# A helical minibinder against UPF0234 protein ENN55_05460

The binder covers a surface of the bacterial UPF0234 protein ENN55_05460 made of helices and an adjoining loop. It is largely charged and polar, with a few tyrosines and small nonpolar side chains to lean on. The 80-residue minibinder lays its first and third helices across it.

Target sequence: MAKDASFDIVSKVDMQEVVNAVDQALREISTRYDLKDSNTEINLDKEKRMIKITSADDYKVRASNDVLKNKMVKRGIPLKALNEKEPYESGLNKTVMEIAIQDGIPQEKAKEIVKAVKEAKLKKVQASIQGDVVRISGPKRDDLQEAISLLKEKDFGIDMQFDNYR

Starting binder sequence: NREEKRELRRDLKRQYRDIVEYIEEEFSKDEGKKYKKALKKLRKALLRRVDRTDDPEELDFIDYILSRFLIYLEELRQRR

Structure prediction before any mutation:
Amino acid sequence: MAKDASFDIVSKVDMQEVVNAVDQALREISTRYDLKDSNTEINLDKEKRMIKITSADDYKVRASNDVLKNKMVKRGIPLKALNEKEPYESGLNKTVMEIAIQDGIPQEKAKEIVKAVKEAKLKKVQASIQGDVVRISGPKRDDLQEAISLLKEKDFGIDMQFDNYR
Amino acid sequence: NREEKRELRRDLKRQYRDIVEYIEEEFSKDEGKKYKKALKKLRKALLRRVDRTDDPEELDFIDYILSRFLIYLEELRQRR
Repeated sequence: MAKDASFDIVSKVDMQEVVNAVDQALREISTRYDLKDSNTEINLDKEKRMIKITSADDYKVRASNDVLKNKMVKRGIPLKALNEKEPYESGLNKTVMEIAIQDGIPQEKAKEIVKAVKEAKLKKVQASIQGDVVRISGPKRDDLQEAISLLKEKDFGIDMQFDNYR
Repeated sequence: NREEKRELRRDLKRQYRDIVEYIEEEFSKDEGKKYKKALKKLRKALLRRVDRTDDPEELDFIDYILSRFLIYLEELRQRR
């Protein structure tokens, strides 16, 4: 009953850092020449992991989103974790952009990761879906490092981290 | 007007500093020098345009351009 080594593939965004980035963005928007009179609002719903930017028109919304992304980049929040939806007009002559923040590994991407590990035919390396993470296990740490190298080379279109080493 | 252009120059100075800091934190010294050189040229061109234009739409666009430069750099960093 030898105990295998393992790690998890996770996709985490620190929501307190998102709060901080939104606060910083709103401060800059309030003073920026191109945005200060736009009446821009940025609302973060931490439970739904959604950001809603509301501003005067399409330009103001996109510019405000770029200010927000600047603050996110500086705070280490991965832009790959953001799903930006096309702006739309609301019934109050406002433009709205909704941005979803990824929470964990999506099920379809988890299946792609498991398939990629399986197809690599690494000796005794197993991949399993564990809720919103993917666990990779095997008898030797060298085999796990090989799996990490493989996964870093492939682009699954999501932000992911390797965590929970055992 | 003169006050609006002063505000815009202040915005550009703040953004320039932020992007320099990002470059120094995220890129090697050699790559960082390349991107700082490009940024310096861009800022100089934008400041010159601020002096020469009275078009309010162009002034808005000038304030926007540096935000795009940082996002462009982050996209390049992620492709490496």

The target's loop presents Arg32, Tyr33 and Asp34, and beside it a helical face runs from Tyr59 to Lys74. All structures and binding outcomes here come from computation, and none has been measured. Each mutant is made from the running best, initially the starting binder, and compared with it.

## Around the target's Arg32 loop

E4Y, near the start of binder helix 1, leaves predicted binding about where it was. The tyrosine rests on target Tyr33, as the glutamate did. Binder Glu7 and Asp11 lose loop contacts while binder Arg14 gains a salt bridge to target Glu28, and these changes may offset each other. The swap is not kept.

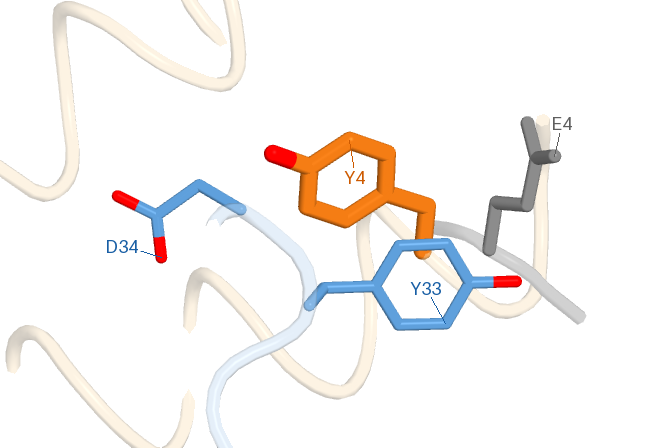
E4Y beside target Tyr33 and Asp34, with the old side chain gray, the new one orange and target residues blue. Only one of the repeated predictions is pictured each time, with dashes for its possible hydrogen bonds; the text counts only contacts that most of the models share.

D60N, in helix 3, gives a poorer predicted binder. Asparagine still lies against target Asp34 and Tyr59, but being neutral it gives up the salt bridge to target Lys60. Binder Tyr64 also loses its hold on target Asp66. The negative charge seems useful here, and Asp60 stays.

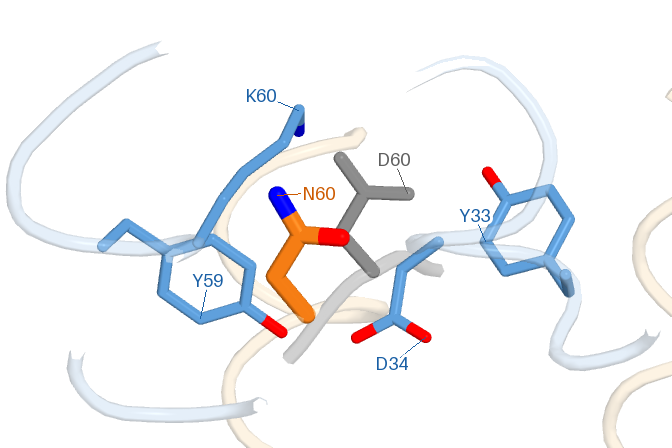
D60N with target Tyr33, Asp34, Tyr59 and Lys60.

D63G, a turn further along, comes out behind in the prediction. The aspartate pairs with target Arg32 and hydrogen-bonds to the backbone of target Tyr33 and Asp34, whereas glycine makes no lasting contact and the binder shifts. In this sequence, the aspartate apparently helps hold the helix in register with the loop.

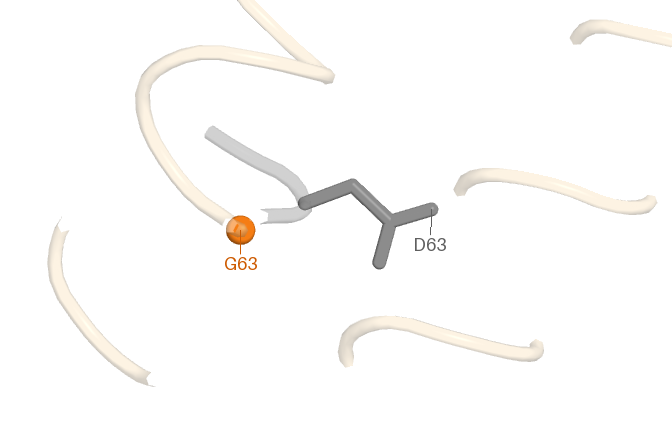
D63G, with the old binder laid onto the new pose.

Together, E7Y and D11W in helix 1 and Q78W at the end of helix 3 are predicted to impair binding. Binder Tyr7 trades a salt bridge with target Lys36 for packing along the loop. Binder Trp11 hydrogen-bonds to target Glu28 instead of the Tyr33 backbone, and position 78, previously free, reaches target Lys80. Binder Leu59, Asp60 and Asp63 each lose an interaction, so the added bulk may unsettle helix 3, though no single swap can be blamed.

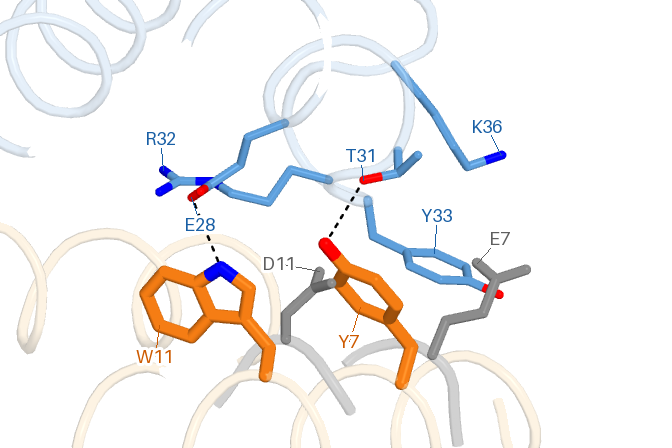
E7Y and D11W with target Glu28, Thr31, Arg32, Tyr33 and Lys36.

The D63F mutant is a poorer predicted binder than the running best. Its ring lies across target Arg32, Tyr33 and Asp34 but supplies none of the aspartate's polar bonds, and binder Ser67 loses its hydrogen bond to target Arg32. A large nonpolar group seems ill suited to this polar spot.

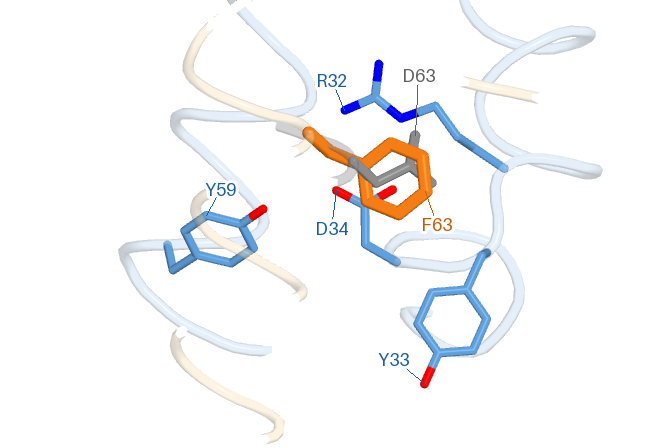
D63F with target Arg32, Tyr33, Asp34 and Tyr59.

## Along the target helix from Asp66 to Lys74

With I71Y in helix 3, the design falls far behind in the prediction. Isoleucine sits against target Asp66 and Lys69, but the tyrosine mutant cannot be placed reliably on the target. There are no new contacts to interpret, although a plausible reading is that the long ring does not fit.

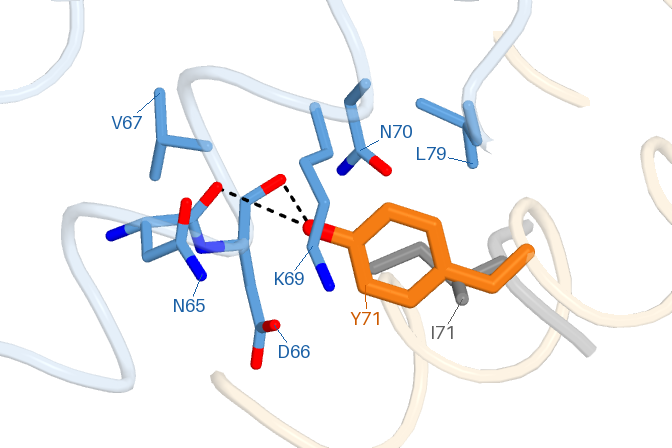
I71Y with target residues including Asp66, Lys69 and Asn70.

E21I, in helix 1, probably makes a poorer predicted binder. The glutamate's salt bridge to target Lys74 goes, and isoleucine finds no steady partner. Binder Arg14 picks up target Glu28, apparently without making up the difference.

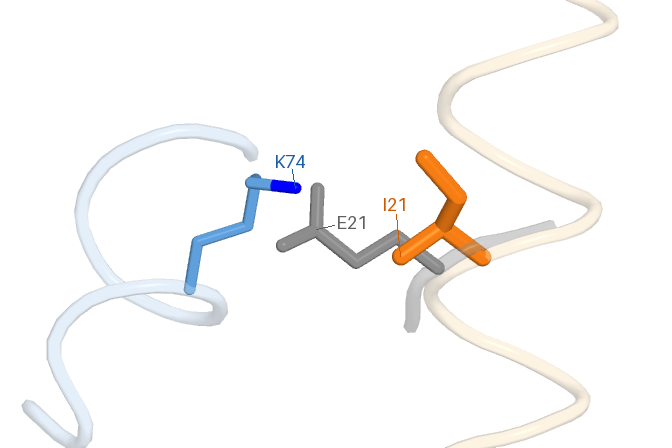
E21I with target Lys74.

The mutant combining E4A and Y22N in helix 1 with E74L in helix 3 comes out behind in the prediction. Alanine and leucine preserve the packing on target Tyr33 and Val73, respectively. The asparagine only grazes target Asn70 and Lys74, where the tyrosine had rested on Val73, and binder Asp63 and Tyr64 lose hydrogen bonds. The missing ring may matter, but its effect is not isolated. The starting binder remains the running best.

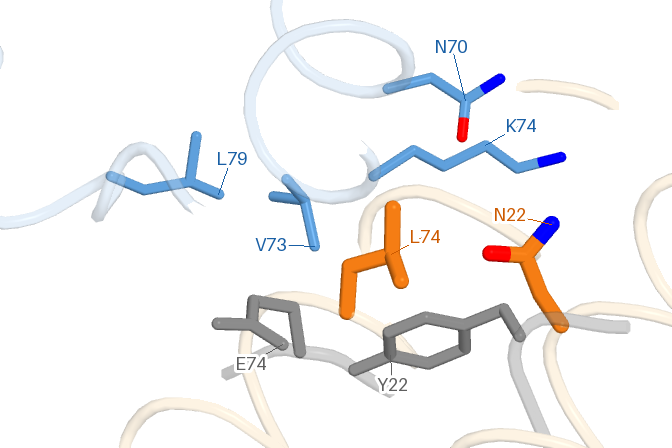
E74L and Y22N with target Asn70, Val73, Lys74 and Leu79.

## Behind the contact face, on binder helix 2

R43H is predicted to improve binding, and this mutant becomes the running best. Neither arginine nor histidine makes steady contact with the target from helix 2. Binder Arg14 gains a salt bridge to target Glu28, but that also appears with E4Y and E21I without a net benefit, so the contacts do not explain the result.

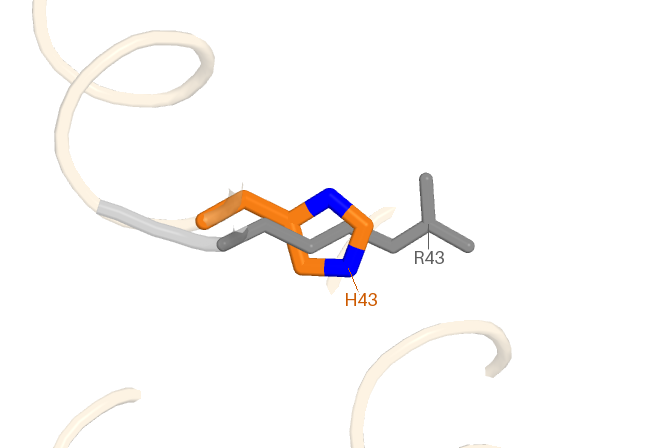
The R43H swap in the binder.

## The middle and end of binder helix 3

L70F makes little difference to predicted binding. Phenylalanine covers target Asn70 and Val73 as leucine does, while binder Glu21 and Ser67 lose polar links to target Lys74 and Asn70, respectively. There seems to be room for a ring, but the swap is not adopted.

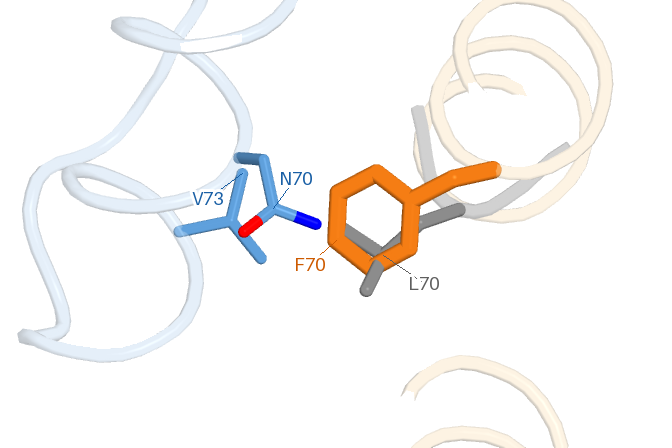
L70F with target Asn70 and Val73.

S67Q yields a far poorer predicted binder. Serine hydrogen-bonds to target Arg32 and, through its backbone, to target Asn70. With glutamine, no dependable arrangement of the complex emerges. This position lies between the target's loop and helix, where a long side chain may simply have nowhere to go.

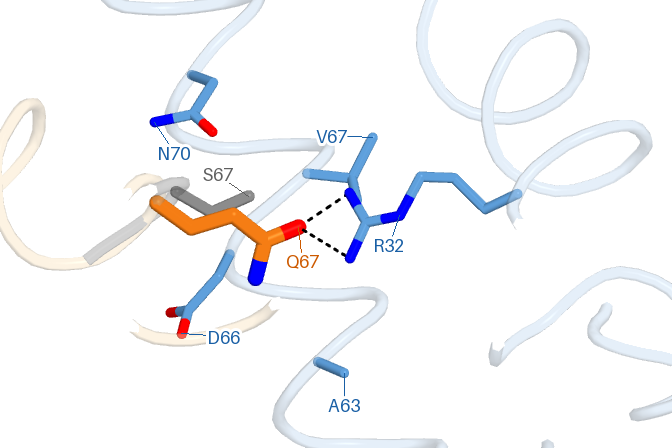
S67Q with target Arg32, Ala63, Asp66, Val67 and Asn70.

S67T, L70F and Q78E together come out ahead in the prediction, and all three join His43 in the running best. Threonine keeps the hydrogen bond to target Arg32 and, just a methyl group larger than serine, adds packing on target Asp66 and Val67. Phenylalanine now extends to target Lys74. Where glutamine had no steady partner, binder Glu78 lies against target Leu79 and Lys80 and hydrogen-bonds to their backbone, a natural role for a carboxylate. Since L70F alone is neutral, the gain presumably involves one or both of the other swaps, perhaps in concert with it.

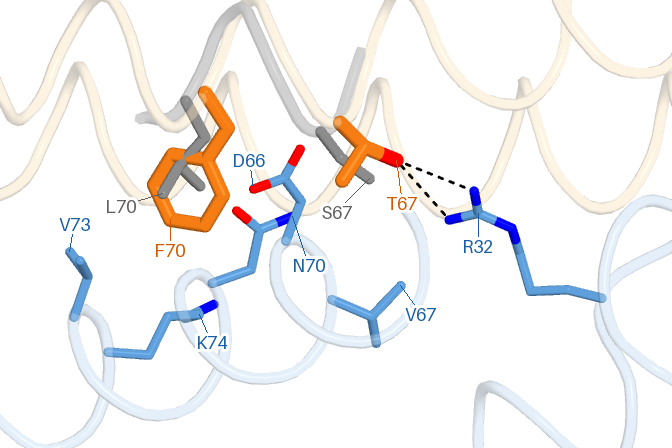
S67T and L70F with target Arg32, Asp66, Val67, Asn70, Val73 and Lys74.

## Around target Tyr33 and Tyr59

L8K, in helix 1, is predicted to impair binding severely. Leucine nestles against target Tyr33, whereas lysine brings a positive charge close to target Arg32. Binder Glu4, Glu7 and Asp11 lose loop contacts, and target Tyr33 meets binder Pro56 and Glu57 instead. Lost nonpolar packing and charge repulsion probably both contribute.

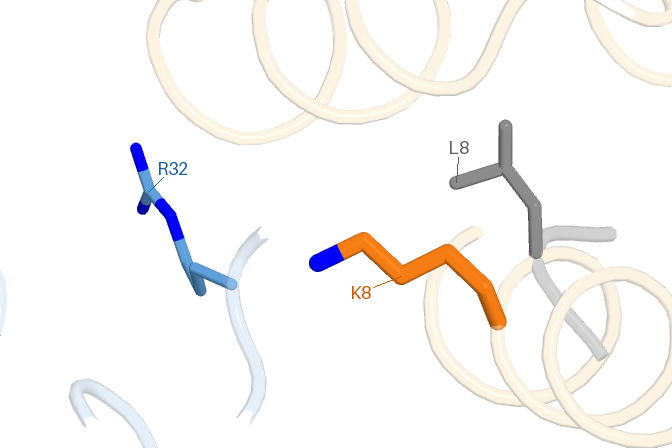
L8K with target Arg32, the old binder laid onto the new pose.

D63G, made now in the current running best, gives a better predicted binder and is kept. The aspartate's side-chain bonds disappear, but a hydrogen bond from the binder's backbone to target Arg32 survives. That bond is absent from the starting binder, where the same swap is unfavorable. Perhaps the intervening swaps hold the helix well enough that removing a negative charge beside target Asp34 now outweighs the lost bonds.

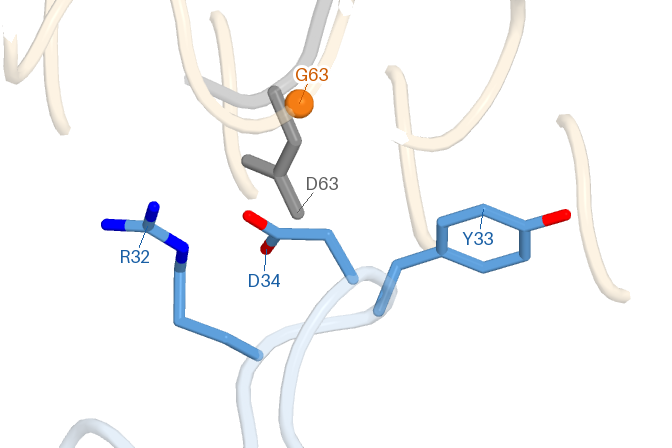
D63G with target Arg32, Tyr33 and Asp34.

Y64W, in helix 3, comes out level in the prediction. Tryptophan retains the packing on target Tyr59 and Ala63 and the hydrogen bond to target Asp66, while other packing moves from Asp66 to target Arg62. Either aromatic donor seems to serve, and tyrosine stays.

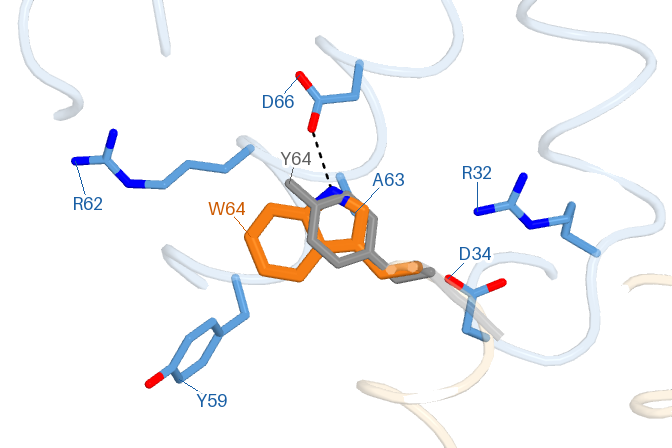
Y64W with target residues including Tyr59, Arg62, Ala63 and Asp66.

F61Y, in the same helix, is predicted neither to help nor to hurt and is set aside. Both rings merely brush target Tyr59, so the extra hydroxyl presumably has little to do.

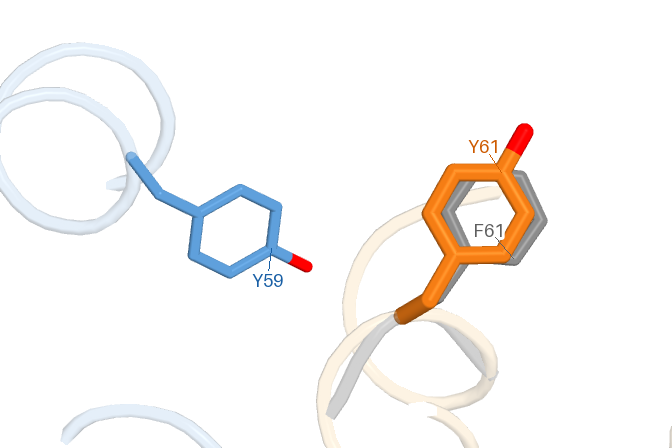
F61Y with target Tyr59.

E4W, in helix 1, leaves the prediction essentially unchanged and is not carried forward. Tryptophan rests on target Tyr33 as glutamate does, while binder Glu7 loses its contact with that ring. As with E4Y, a larger surface here seems to add nothing.

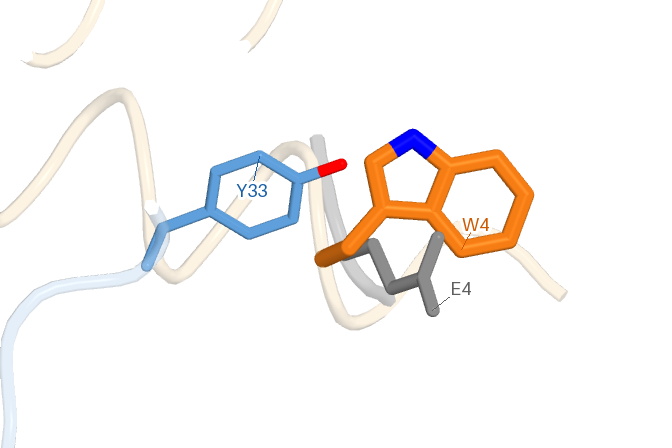
E4W with target Tyr33.

## The interface as a whole

The best design overall carries R43H, D63G, S67T, L70F and Q78E. It is a far better predicted binder than the start, with a confidently modelled interface.

Final binder sequence: NREEKRELRRDLKRQYRDIVEYIEEEFSKDEGKKYKKALKKLHKALLRRVDRTDDPEELDFIGYILTRFFIYLEELRERR

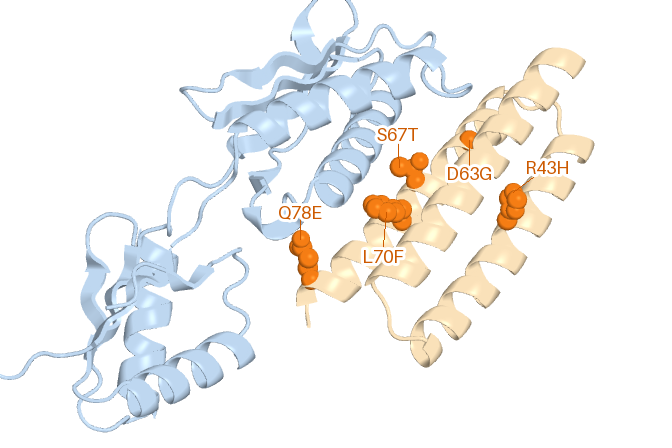
The final complex, with the target pale blue, the binder pale orange and side chains that differ from the start as orange spheres.

The predictions favor a binder whose third helix fits closely along the target. They prefer an acid at binder position 60 for target Lys60, and accept tyrosine or tryptophan at 64 and leucine or phenylalanine at 70. At 67 they favor a small hydroxyl-bearing residue facing target Arg32, and at 71 isoleucine over tyrosine. Glutamate at 78, reaching the backbone of target Leu79 and Lys80, belongs to the favored combination. Glycine at 63 is favored only in the sequence carrying the other retained swaps, and histidine at 43 helps for no evident reason.

On binder helix 1, the predictions favor leucine at 8 against target Tyr33 and probably an acid at 21, while aromatic rings at 4 bring no gain. They argue against phenylalanine at binder position 63, and most strongly against a positive charge at 8, a long side chain at 67 and a large ring at 71.